Recognition of a PadR family regulator by a helical minibinder

The target, a DNA-binding PadR family transcriptional regulator from Micromonosporaceae, presents a chemically mixed site. Tyrosine rings and prolines offer surface to bury, but they lie among lysines, arginines and exposed backbone, which are costly to strip of water without supplying a polar partner. A 63-residue minibinder has to accommodate both. All structures here are computer models, and all binding effects are predictions drawn from them, not measurements.

Target sequence: MSGPKLRVTPDVARLLQEFLQEPTQPRYGYDLMASTGFPSGKIYPMFAKLVAAEWLVKERENIDPAAEGRPVRHFYRINPDMIAVVRQELAALSQYIAPRPATALRPGFGHA

Starting binder: GIEELLAELAERPDDDEEEAFAMLYYAAEREAARRGSSSRESILRYYNRYKRMYRRYLRAYRQ

Structure prediction before any mutation:
Amino acid sequence: MSGPKLRVTPDVARLLQEFLQEPTQPRYGYDLMASTGFPSGKIYPMFAKLVAAEWLVKERENIDPAAEGRPVRHFYRINPDMIAVVRQELAALSQYIAPRPATALRPGFGHA
Amino acid sequence: GIEELLAELAERPDDDEEEAFAMLYYAAEREAARRGSSSRESILRYYNRYKRMYRRYLRAYRQ
């Protein structure tokens, strides 16, 4: 029926802002649950959609789980090729949602 | 708590099982640390318990 499209909801925007704080740092999903307050049932579908759109990259930890005695972790990182696109989309969304005053004052011209 | 996490993980597709187990291990590490231990034995005790609980939730949720 409807085709797949990435929708940047306010919650998705909030999550993307977390990644943009340090775009080169891979993030563990469990830690992002803590920092955003989103439960796993909400945040992991967001990860999946953002990875499918190639805005995030999901990276598998490079360890031998048998040697380490623990399971392999998965990390998420903003796709460095998409940083400018993501910032642009968030800036555009912010302007659309928060309307500007009907008259914008300019420095030096607003009835001083 | 852990029961809330287990229920939330059981709703996810099975293709994320490796990631789910990693989250259970992290939860086990935190629980062991809260009880004053970082030993592998203590962590594995909680982890194995959480895995058993997770599989029970999966069966109940997927039936």

Mutations are always in the binder. Each variant is built on the best design so far and compared with it.

1. The Tyr25→Arg + Ala27→Pro variant is dropped, as it is predicted to bind worse. Originally, Tyr25 rests against the target's Arg70 and Pro71, and Ala27 grazes its Tyr30. The variant cannot be placed reliably. Proline may disrupt the second helix, or arginine may be repelled by Arg70.

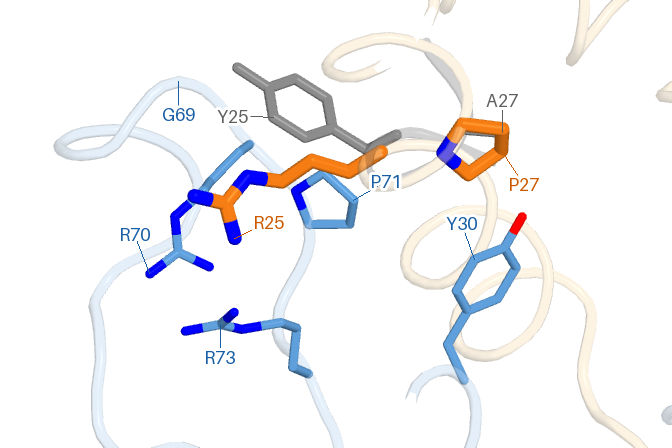
Tyr25→Arg + Ala27→Pro overlaid on the earlier pose near Tyr30, Arg70 and Pro71, with old side chains gray, new ones orange and target residues blue. These views use one predicted model apiece and draw its polar contacts as dashes; the description keeps to bonds found in a majority of the models.

2. When Glu18→Ser is introduced, the predicted complex is weaker. Glu18 forms a salt bridge with the target's Arg60, hydrogen-bonds to His74 and touches Val72. No dependable pose emerges with serine, which probably lacks both the reach and the charge for this role.

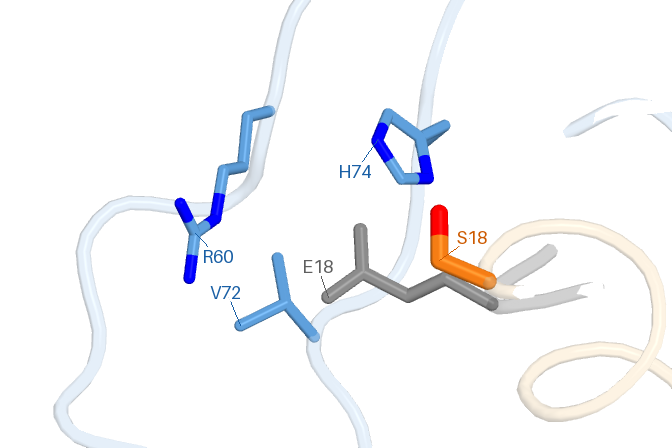
Glu18→Ser beside the target's Arg60, Val72 and His74.

3. The Ala22→Lys mutant is expected to bind less avidly. Ala22 sits against the target's Pro71 and Arg73, its backbone hydrogen-bonded to Tyr28. The mutant's position is uncertain, but a positive charge beside Arg73 is a plausible liability.

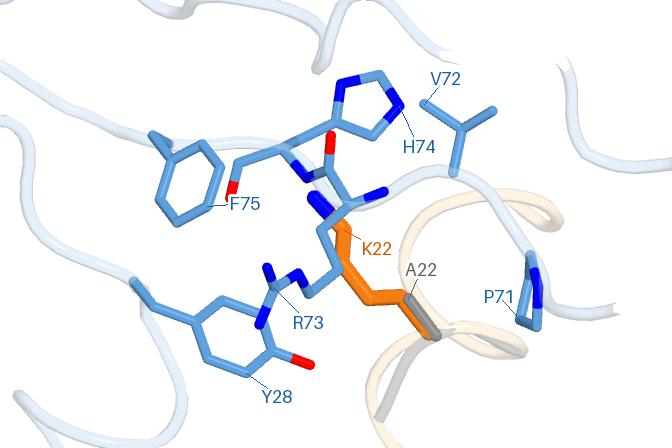
Ala22→Lys overlaid on the earlier pose near the target's Tyr28, Pro71 and Arg73.

4. Should Phe21→Arg + Ala22→Gly + Met23→Gln be adopted, the target is predicted to be held about equally tightly. Arg21 still meets the target's Pro71, Gly22 loses the bond to Tyr28, and Gln23 gives up Tyr30 while hydrogen-bonding to Tyr44. The binder's Glu29 gains a salt bridge to Arg73, but its Glu19 loses contact with Tyr44 and a hydrogen bond to Tyr76. These exchanges may cancel, and the starting design stays.

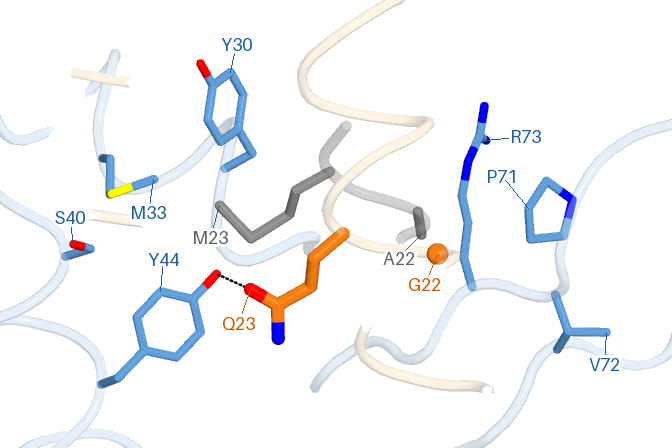
Met23→Gln and Ala22→Gly with the target's Tyr30, Tyr44, Pro71 and Arg73.

5. The Glu19→Trp + Tyr25→Glu variant binds worse in the model and is discarded. Glu19 lies among the target's Tyr44, His74 and Tyr76, pairing with Lys58 and hydrogen-bonding to Tyr76. Tryptophan cannot replace that charge, and Glu25 removes a ring from Pro71. With no trustworthy pose, either could be responsible.

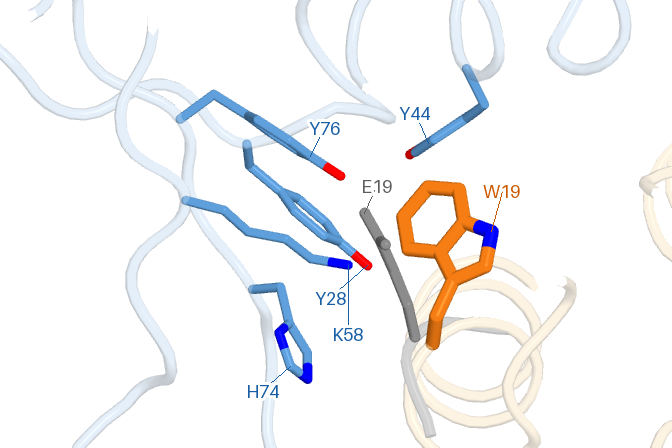
Glu19→Trp overlaid on the earlier pose among the target's Tyr44, Lys58, His74 and Tyr76.

6. With Leu5→Phe + Ala22→Gly, the modelled complex is essentially no different. Phe5, in the first helix, keeps the target's Tyr30 and adds Met33. Gly22 again loses the Tyr28 bond, and the binder's Glu29 again pairs with Arg73. Neither mutation is retained.

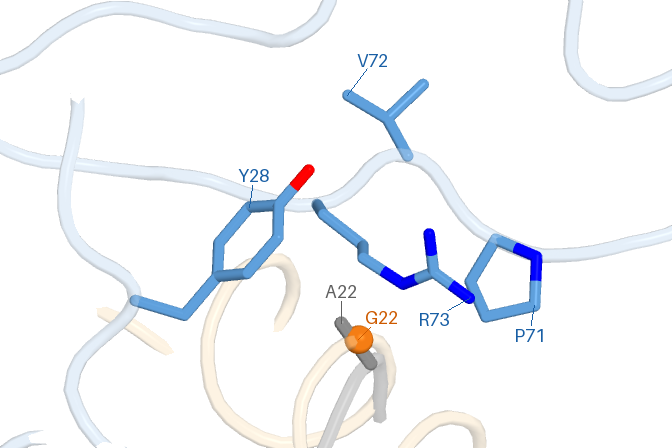
Ala22→Gly near the target's Tyr28, Pro71, Val72 and Arg73.

7. The Met23→Leu mutant is expected to bind more avidly and becomes the best design so far. Both side chains contact the target's Tyr30 and Tyr44, so new partners do not explain the gain. Leucine, being less flexible, may fit these rings while sacrificing less freedom.

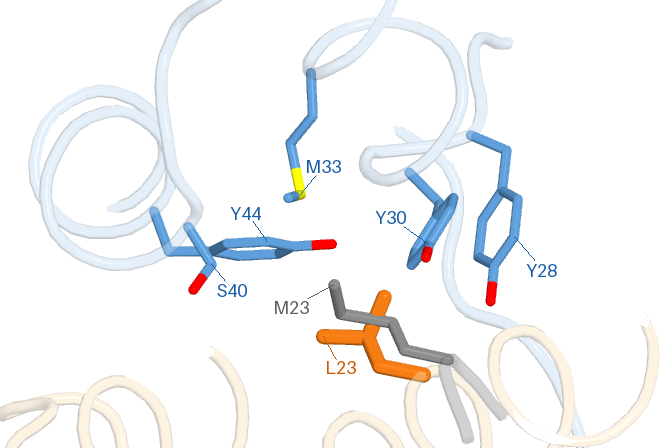
Met23→Leu with the target's Tyr30 and Tyr44.

8. Should Asp15→Met + Phe21→Ala be adopted, the predicted hold is tighter, so both go forward. Asp15, in the loop before the second helix, has no steady partner, whereas Met15 reaches the target's Tyr44. Ala21 keeps the Pro71 contact despite its small size, and the binder's Ala27 settles against Tyr30. Covering Tyr44 may help, though neither mutation is tested alone.

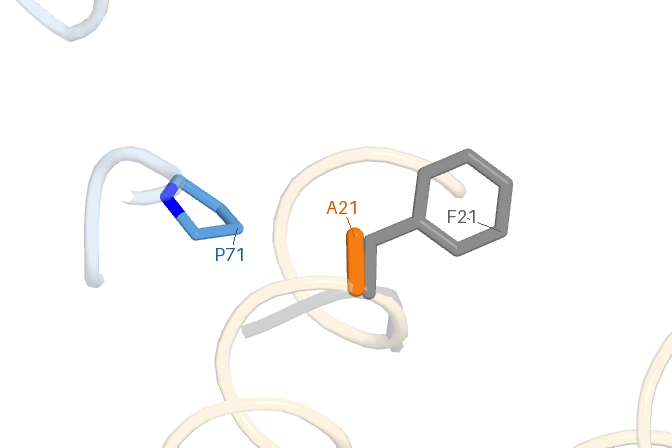
Phe21→Ala beside the target's Pro71.

9. The Ala22→Lys + Ala27→Ser variant is predicted to bind far worse and is dropped. The alanines contact the target's Arg73 and Tyr30, respectively, and the variant has no convincing pose. Lysine is already unfavorable alone in variant 3, and serine may add to the cost by weakening the helix.

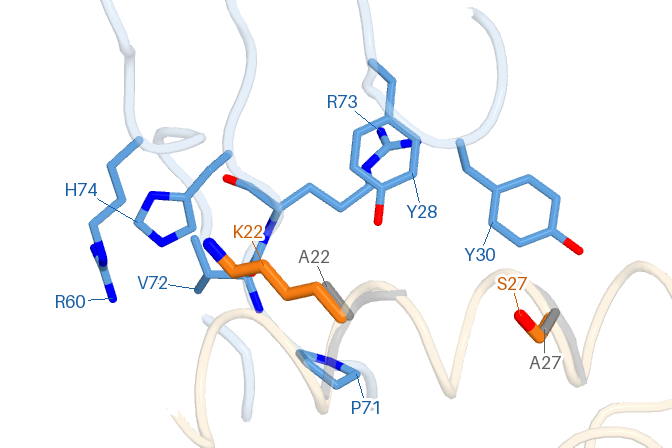
Ala22→Lys + Ala27→Ser overlaid on the earlier pose near the target's Tyr28, Tyr30 and Arg73.

10. When Ala22→Ile + Tyr47→Ile is introduced, the computed complex is far weaker. Tyr47 reaches from the third helix to the target's Pro71, and Ala22 lies close to Tyr28 and Arg73. The variant's placement is unresolved. Losing the ring could matter, as could crowding from a side chain branched near the backbone at position 22.

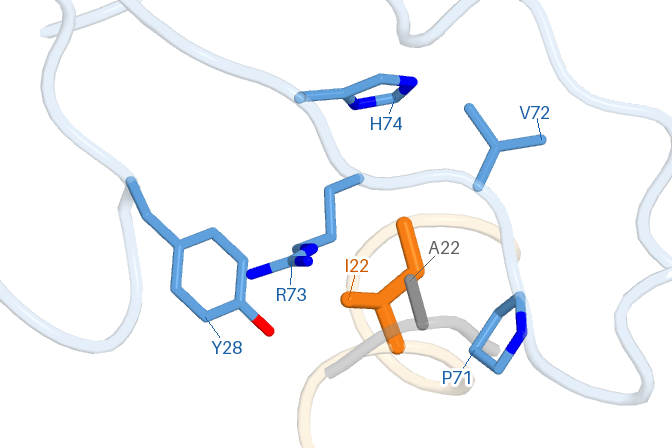
Ala22→Ile near the target's Tyr28, Pro71 and Arg73.

11. The Tyr26→His + Arg30→Gln mutant is expected to bind much as the best design so far does, and is not kept. His26 retains the target's Tyr30 but loses tyrosine's contact with Tyr28 and hydrogen bond to Asp31. Gln30 touches Tyr30, as arginine does, and adds a hydrogen bond that may compensate.

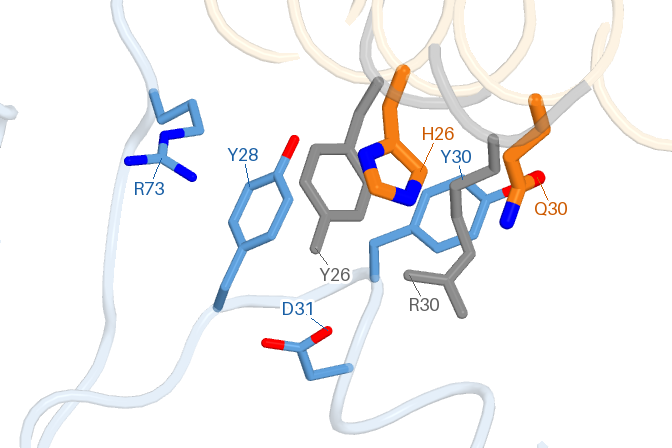
Tyr26→His + Arg30→Gln with the target's Tyr28, Tyr30 and Asp31.

12. Should Ala22→Met be adopted, the target is predicted to be held more weakly. Methionine touches the target's Pro71 as well as Arg73, but the backbone bond to Tyr28 disappears. The binder's Tyr26 also loses Tyr28 and Asp31, and its Glu8 loses a bond to the Ser40 backbone. In this setting, the extra bulk seems to displace its neighbors.

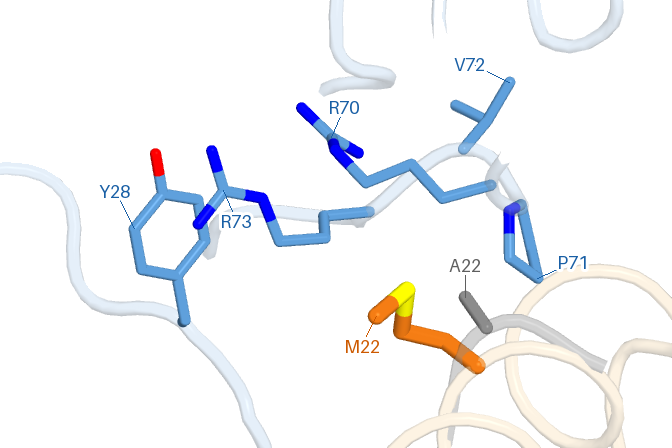
Ala22→Met beside the target's Tyr28, Pro71 and Arg73.

13. The Arg12→Phe + Ala22→Met + Tyr26→His variant is predicted to bind better and is kept. Where Arg12 touches only the target's Pro45, Phe12 spreads over Tyr44, Pro45 and Ala48. Met22 again meets Pro71 and Arg73, while His26 contacts Tyr28 and Tyr30 and hydrogen-bonds to Tyr28. The smaller ring may make room for methionine, or the nonpolar burial of Phe12 may outweigh its cost. A mutation that is unfavorable alone can thus belong to a favorable set.

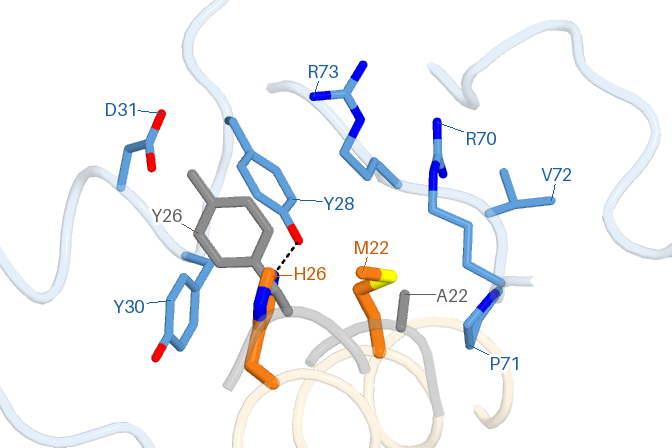
Ala22→Met and Tyr26→His with the target's Tyr28, Tyr30, Pro71 and Arg73.

14. When Tyr25→Ile + Arg30→Tyr is introduced, the predicted complex is far weaker. Tyr25 covers the target's Arg70 and Pro71 and hydrogen-bonds to the Gly69 backbone, while Arg30 hydrogen-bonds to the target's Tyr30. No reliable pose remains. Isoleucine may be a poor substitute for a flat ring, though the new tyrosine could also interfere.

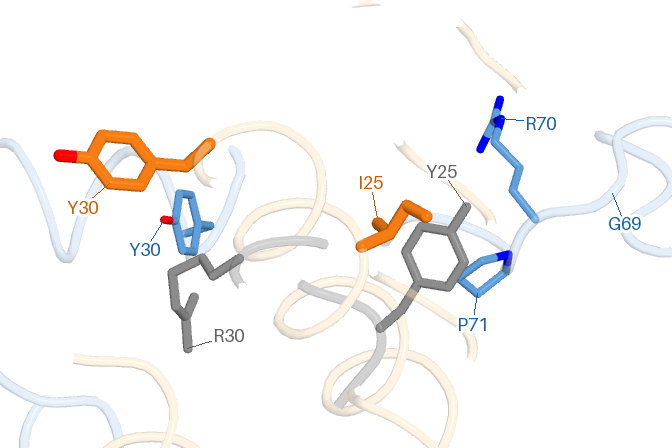
Tyr25→Ile + Arg30→Tyr near the target's Tyr30, Gly69, Arg70 and Pro71.

15. The Ala21→Val + Tyr25→Phe + Arg30→Phe mutant is expected to bind about as avidly, and is set aside. Val21 keeps the target's Pro71, and Phe25 still covers Arg70 and Pro71. The hydrogen bonds to Gly69 and Tyr30 vanish, and Phe30 finds no steady partner. Beside variant 14, this suggests that the ring at position 25 matters more than those bonds.

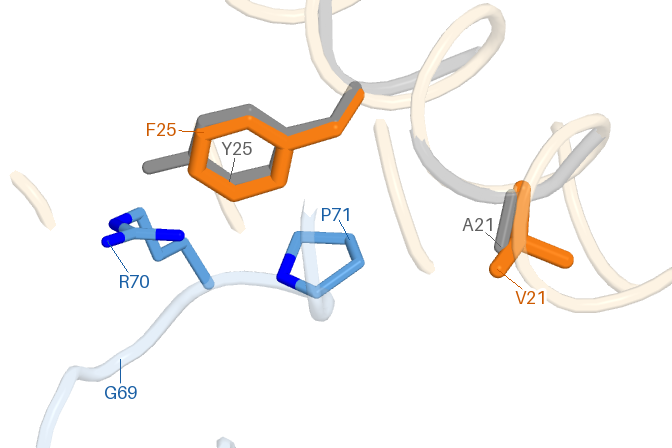
Tyr25→Phe and Ala21→Val beside the target's Gly69, Arg70 and Pro71.

16. Should Glu11→Lys + Tyr57→Arg be adopted, the modelled hold is tighter, and both are carried forward. Neither original residue has a steady target contact. Lys11 now touches the target's Gly41, while Arg57, in the third helix, stays out of contact. The binder's Glu8 gains Pro39 but loses a hydrogen bond to Ser40, and its Glu18 regains Val72. These small shifts do not clearly explain the improvement.

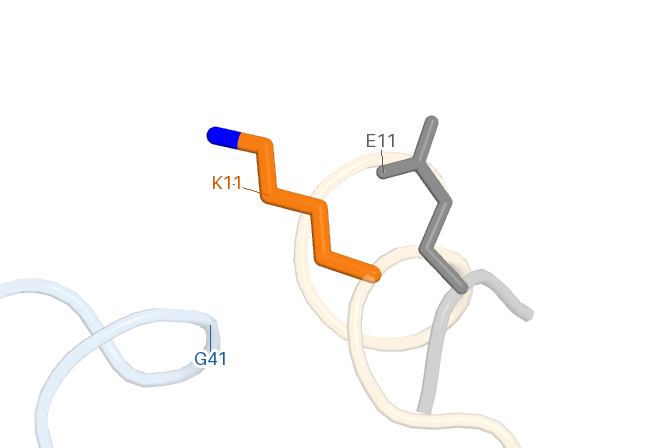
Glu11→Lys beside the target's Gly41.

17. The Glu8→Phe + Tyr25→Phe variant is predicted to bind worse and is dropped. Glu8 touches the target's Pro39 and hydrogen-bonds to the Gly41 backbone. Phe8 lies across Ser40, Gly41, Tyr44 and Pro45 but cannot make that bond. The binder's Lys11 loses Gly41, and its Glu18 loses Val72 and His74. Since Phe25 keeps its contacts and is tolerated in variant 15, position 8 is the likelier cause.

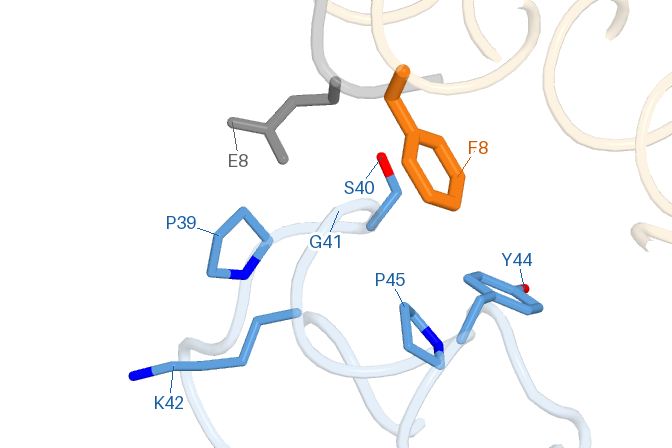
Glu8→Phe among the target's Pro39, Ser40, Gly41, Tyr44 and Pro45.

The best design overall is variant 16, which accumulates Glu11→Lys + Arg12→Phe + Asp15→Met + Phe21→Ala + Ala22→Met + Met23→Leu + Tyr26→His + Tyr57→Arg. It is predicted to bind far better than the starting design, and its interface is modelled with confidence.

Final binder: GIEELLAELAKFPDMDEEEAAMLLYHAAEREAARRGSSSRESILRYYNRYKRMYRRRLRAYRQ

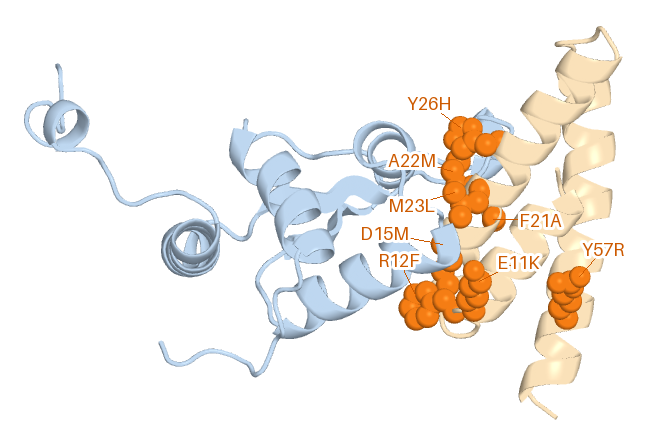
The final complex, with the target pale blue, the binder pale orange and side chains that differ from the start as orange spheres.

The predictions favor a binder whose second helix and preceding loop combine acidic anchors with nonpolar cover. Glu18 pairs with the target's Arg60, Asp16 and Glu19 pair with Lys58, and Glu8 in the first helix bonds to the Gly41 backbone. The binder's Phe12, Met15 and Leu23 gather around the target's Tyr44, with leucine also reaching Tyr30. Rings at binder positions 25 and 47 rest against Pro71, and His26 engages Tyr28. Position 21 accepts varied sizes, whereas position 22 depends on context, with methionine favored only in the company of Phe12 and His26.

The predictions argue against lysine at position 22 and against shortening Glu18 to serine. Less certainly, because these mutations come in pairs, they disfavor aromatic replacements for Glu8 or Glu19, loss of the rings at 25 or 47, isoleucine at 22, and proline or serine at 27.